User: Which surface does this 90-residue minibinder cover on its target, a carboxymuconolactone decarboxylase-like domain-containing protein from Actinomycetes?

Target: MSNDNRLALGDAFPAAFKAQAAQTQALWKRAEEIGVGRDLIELVFVRCSQINGCAFCLDVHVREGLKAGLSTQKLSVTAAWREAGDVYSEQEHAALALAEIACAPARVPFTMEEQAHAREVLGDDAAALLSWAAICINGWNRMHALSATPVGG

Starting binder: MSEGRKIYLLVNYTPFADPEELADILFYAVEKINKIKDPKDENLEFYLEILIEAYEVIEEKKDEVIEVLGEEELQEVEDAYEEIMDKYYN

Computed backbone of the complex, before any changes:
């Protein structure tokens, strides 16, 4: 059962919650403008949520990923994506690499070569957009984990 | 659906919501607004903005909303929205 005595950060600071939501809304609008699919963004959301250990976000974004057209196979092996070969397209590999970069702790820095490769595959606009997707979900991952938000559904 | 999940989906996925989800979002916002007694409660402004955004999307998709929900349910949505707007913005 959920912890009814939890510190719900959205309730504690509604303006901050709304500002974070506005960032996600801008992300969706930009994705539509430049043609980045919901499926690719949800893949980034799922991987970041795994890395950051946010069960609430992971539950939501696996479900939204299915709605966006990701197969159960793609969703089931995301934690081992580097070993999954042709399960993921070249663009999906690049998106997952950007998710790893965004979640990397400072003591384990990413290389500019990894980012440069993703940029070659995706183009700069899509690489920037997917990097912002990872930034957005990292904020949500932290907020929900700190809030002890119950896994829904 | 848990309240946390509803709020999260609402604020992040409203542009993609189908008519049934939009109605659920709107009525959820109305329910939360009606439980707030303090007019200076920060959550009041938050839910009022959610209500307005959901209604704007409903208006943008009005033909689809009528086709899926029917005119009677759309009237219930409109009545709920207007009652809140009249109370806080008349």

Model: It covers a mostly helical surface, where the target's aromatic F17, W28, F56 and W140 lie among charged residues such as K18, R38 and K67. The binder's first helix supplies most of the contacts. All structures and binding outcomes here are computed rather than measured.

User: Take the starting binder as the reference. Describe how the R5N+N12E+F16Y+E49K variant binds by comparison.

Model: It is predicted to bind more weakly. The binder's N12 normally hydrogen-bonds to target T24, and its E49 pairs with target K18, which a lysine might repel. No reliable pose emerges, so the cause is uncertain.

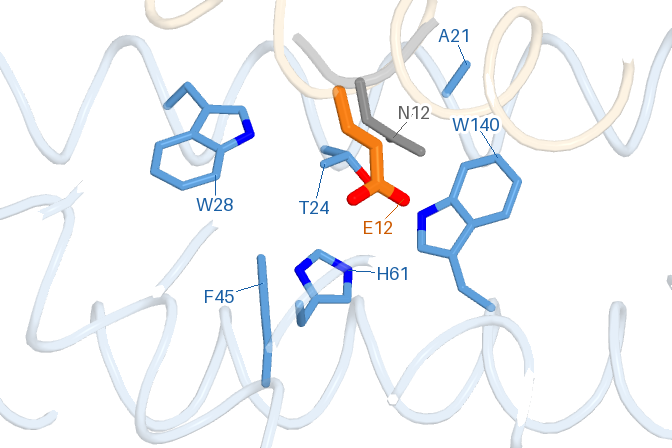
N12E near target T24, W28 and W140, with the old side chain gray, the new one orange and target residues blue. Only one of the repeated predictions is pictured each time, with dashes for its possible hydrogen bonds; only those that persist from model to model count as bonds in the text.

User: Good or bad for binding: Y13N+F46D?

Model: Bad, in the predictions. The binder's Y13 rests against target W28 and H61, and its F46 against target F17 and K18. Small polar replacements probably cover these surfaces poorly, though the variant's placement is unresolved.

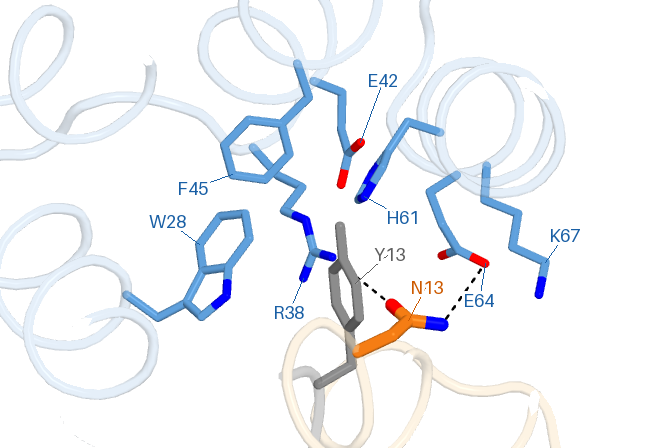
Y13N near target W28, E42, H61 and E64.

User: Does L9A+F16N+E42Q improve binding?

Model: No, modelled binding gets worse. The binder's L9 and E42 only graze the target, while its F16 lies against target W28 and R38. Losing that ring is the likeliest cause, but there is no dependable pose to check.

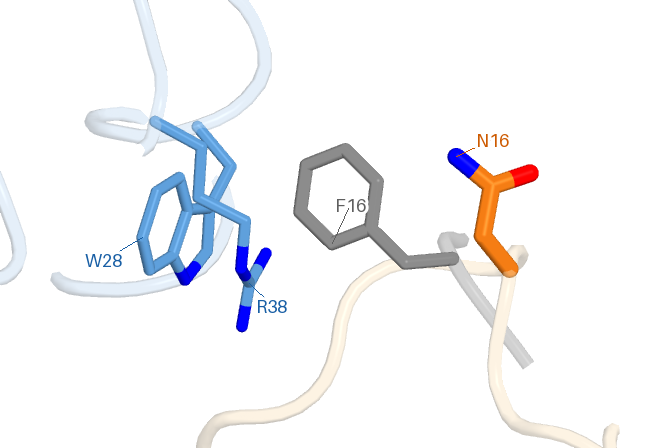
F16N beside target W28 and R38.

User: I only have budget for variants that improve binding. Does E49R+E53D qualify?

Model: It doesn't; predicted binding goes down. The binder's E53 has no lasting contact, but E49R puts a positive charge where a salt bridge to target K18 stood. Repulsion is plausible, although the new geometry is unclear.

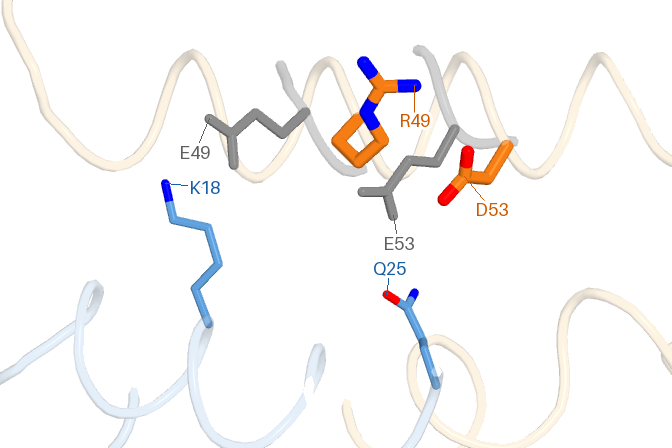
E49R+E53D near target K18 and Q25.

User: Would ordering Y13W+F16G give me a better binder than I have now?

Model: No, expect a worse binder. Both original rings touch target W28. Tryptophan may crowd that spot, while glycine removes a side chain and tends to loosen helices. The complex is too uncertain to tell which matters.

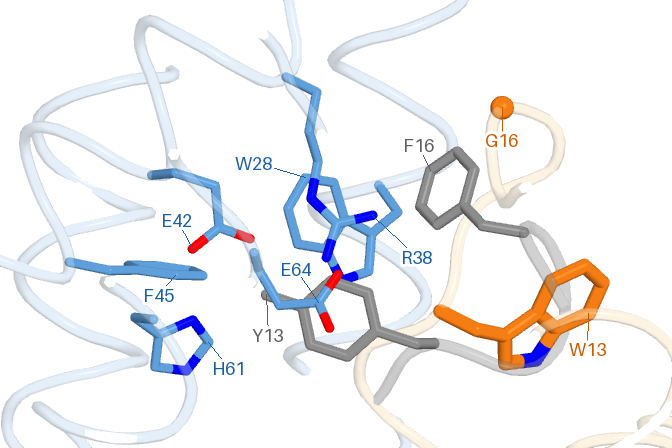
Y13W+F16G near target W28, R38 and H61.

User: I'm planning to introduce G4D+P15D+I50N. What happens to binding?

Model: Predicted binding increases, making this the reference. Where glycine hardly reached the target, the binder's D4 forms a salt bridge with target R6 and sits against F56 and T149. Binder position 15 loses its contact with target Q25, which the new N50 brushes. The added charge pair may drive the gain, but it isn't tested alone.

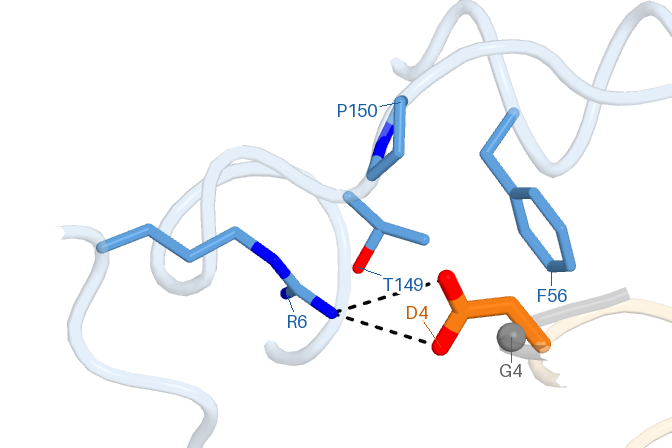
G4D beside target R6, F56 and T149.

User: How does D4Y+V11I+N50Q compare with that reference?

Model: It is predicted to bind far more weakly, with no trustworthy pose. Tyrosine cannot keep the salt bridge to target R6, and isoleucine adds bulk where the binder's V11 meets target F17 and A21. Either could hurt.

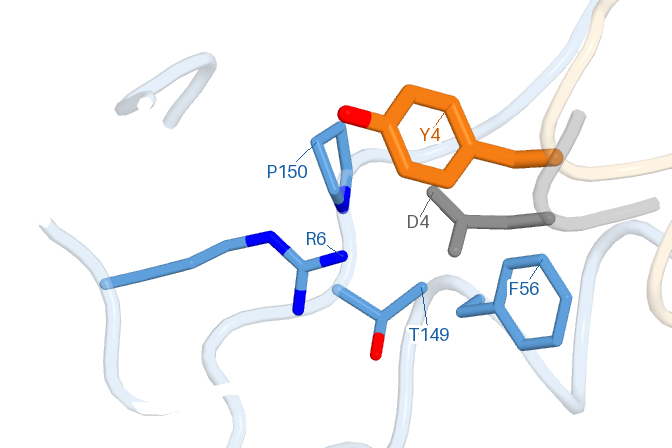
D4Y near target R6, F56 and T149.

User: Is Y8F+F16H+F46L good or bad for binding?

Model: Very bad, by the model. The binder's Y8 nestles among target F56, V60 and W140 and hydrogen-bonds to H61; phenylalanine lacks its hydroxyl. Two other contacting rings change too, and without a credible pose the effects can't be separated.

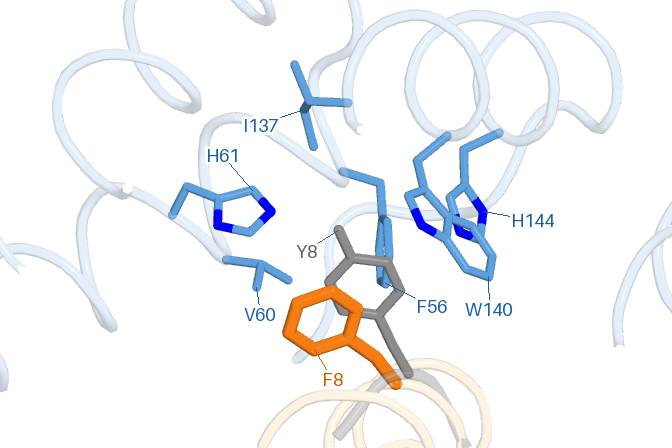
Y8F among target F56, V60, H61 and W140.

User: Does S2G+Y8R improve binding?

Model: No, computed binding is much worse. The binder's S2 only skims target G152 and G153, so suspicion falls on putting charged arginine into Y8's largely nonpolar pocket. Where this variant would sit is unknown.

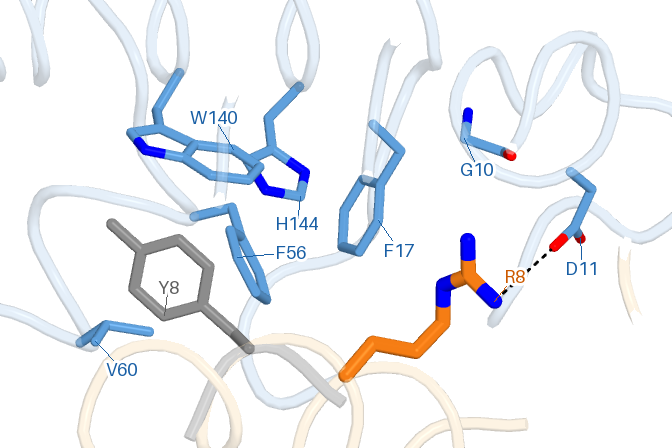
Y8R near target F56, V60 and W140.

User: Does I7K+V11A earn a place in my budget?

Model: It does; predicted binding goes up sharply, and it becomes the reference. The binder's K7 keeps isoleucine's contact with target F17 and adds a salt bridge to target D11. Its A11 gives up target A21 but retains F17 and a backbone hydrogen bond with Q25. The smaller side chain may let the helix settle, as binder N12 regains a hydrogen bond to target T24 that was lost with G4D+P15D+I50N.

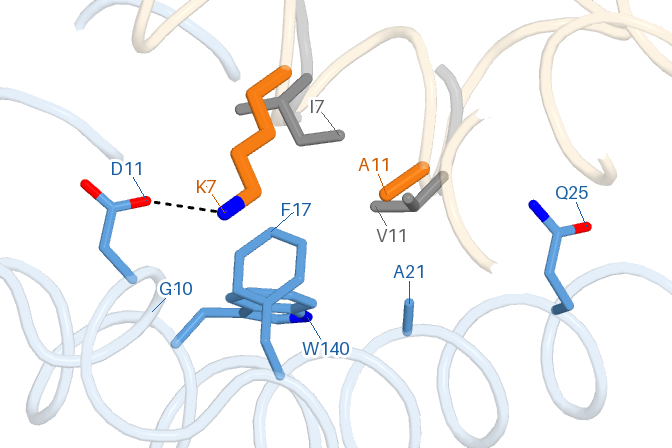
I7K+V11A near target D11, F17, A21 and Q25.

User: Would ordering D4K+Y13F get me a better binder?

Model: No, a far worse one is predicted. The binder's K4 reaches target D11, but now faces the like charge of target R6. Its F13 still touches target W28 and H61, yet loses tyrosine's hydrogen bonds to target E42 and H61 and its contact with E64.

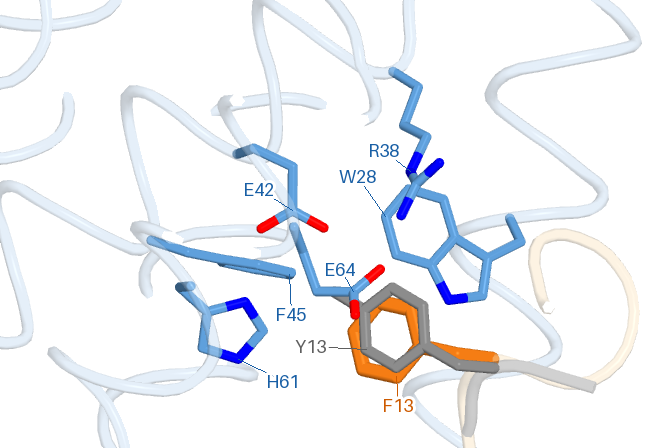
Y13F near target W28, E42, H61 and E64.

User: What happens if I introduce Y13L+N34D?

Model: Predicted binding stays about level, so the reference stands. The binder's L13 lies against target W28, H61 and E64 without those hydrogen bonds, and position 34 stays off the interface. The bonds therefore look dispensable, which hints that D4K caused much of the previous drop.

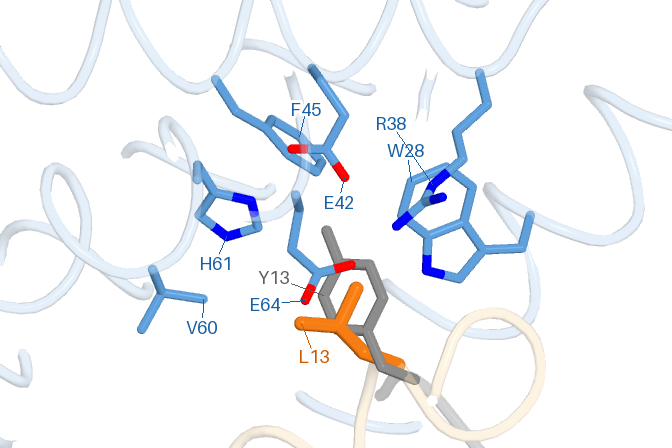
Y13L near target W28, H61 and E64.

User: Describe how D4N+Y8N+A11L binds relative to the reference.

Model: Far more weakly, the model suggests, and no convincing pose forms. The binder loses its charge opposite target R6 and its ring against F56 and W140, while gaining bulk beside F17. Each could contribute.

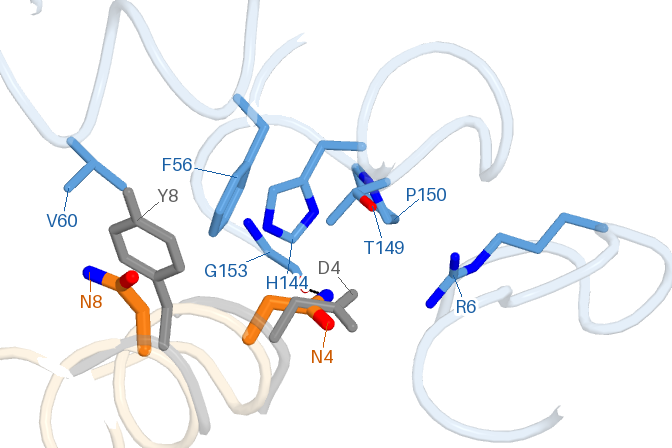
D4N+Y8N near target R6, F56 and V60.

User: Good or bad: A11I+N12P?

Model: Very bad for predicted binding. The binder's I11 loses target F17, and its P12 loses the hydrogen bond to T24 and the contact with W140. Binder Y13 also pulls away from target E42 and E64. Added bulk and a helix-distorting proline may together shift the helix.

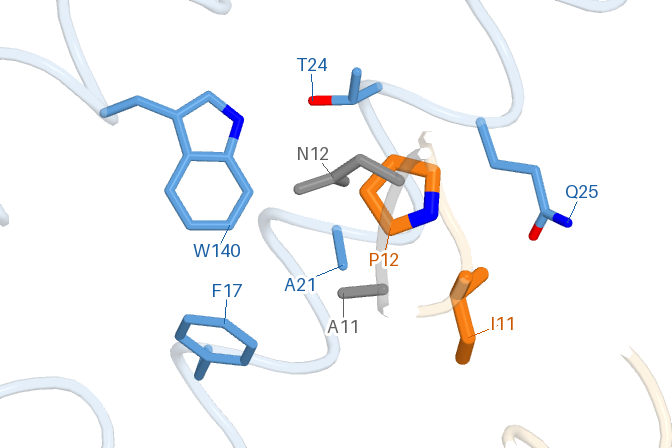
A11I+N12P near target F17, A21, T24 and W140.

User: Does Y28F+K35E+E45K+K62R improve binding?

Model: Yes, in the predictions, so it becomes the reference. None of the new side chains holds a steady target contact, and only the old E45 even grazed target K18. Elsewhere, binder Y8 gains target H144, N12 gains A21, and N43 hydrogen-bonds to the backbone of target D11, while binder E49 loses its bridge to K18. The mutated residues' own contacts don't explain the gain.

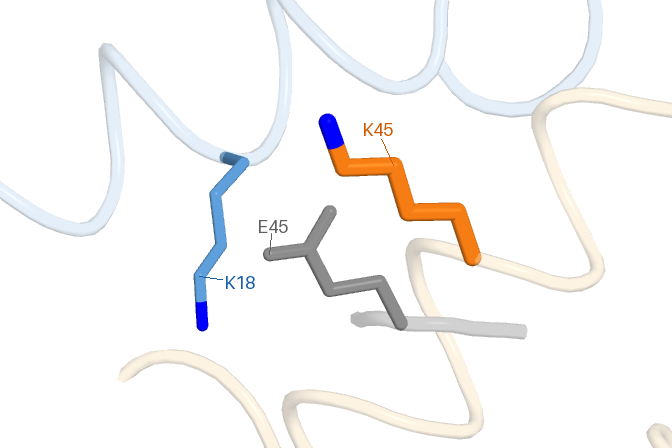
E45K near target K18.

User: Does F16I+E53M qualify for my budget?

Model: It doesn't; predicted binding falls steeply. The binder's I16 still touches target W28 and R38, though perhaps less well than a flat ring. Its M53 gives up the salt bridge that E53 makes with target K18 in the reference, although binder E49 takes over that pairing. Neither mutation can be singled out.

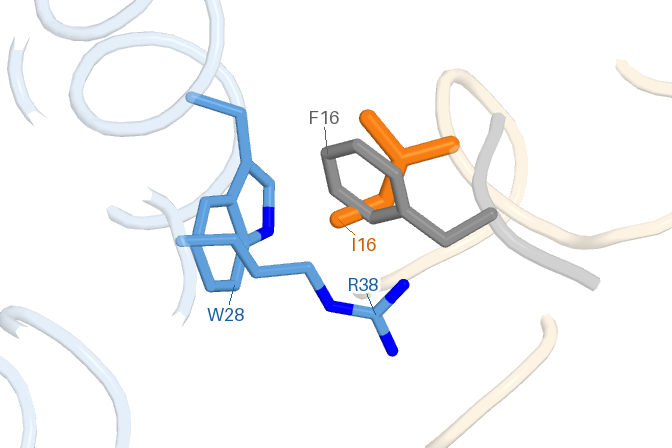
F16I beside target W28 and R38.

User: Which design is best overall?

Model: The one combining G4D+P15D+I50N, I7K+V11A and Y28F+K35E+E45K+K62R. It is predicted to bind far better than the starting binder, with a confidently modelled interface.

Final binder: MSEDRKKYLLANYTDFADPEELADILFFAVEKINEIKDPKDENLKFYLENLIEAYEVIEEKRDEVIEVLGEEELQEVEDAYEEIMDKYYN

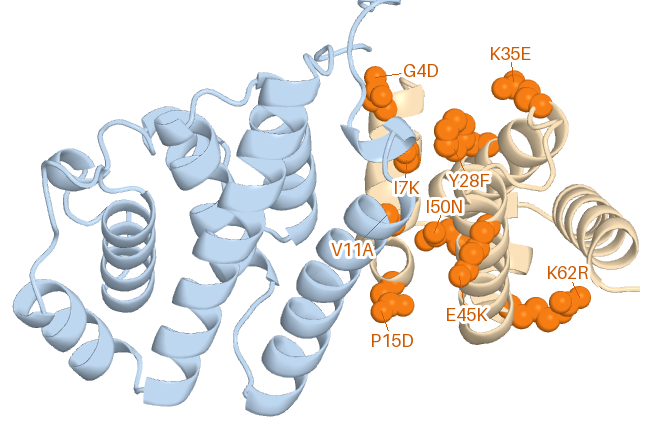
The final complex, with the target pale blue, the binder pale orange and side chains that differ from the start as orange spheres.

User: What does this target want from a binder?

Model: The predictions favor a first helix that pairs charges and covers aromatic surface: aspartate at binder position 4 for target R6, lysine at 7 for target D11 and F17, and tyrosine at 8 in the F56, V60 and W140 pocket. Further along, they favor small alanine at 11, asparagine at 12 for target T24, tyrosine or leucine at 13 against target W28 and H61, and phenylalanine at 16 against W28 and R38. On the third helix, they favor the binder's F46 against target F17 and an acidic partner for target K18.

They disfavor positive charge at binder positions 4 or 49, replacing the binder's Y8 or F16, bulk at 11 and proline at 12. Every mutation comes with others, so these preferences remain inferences.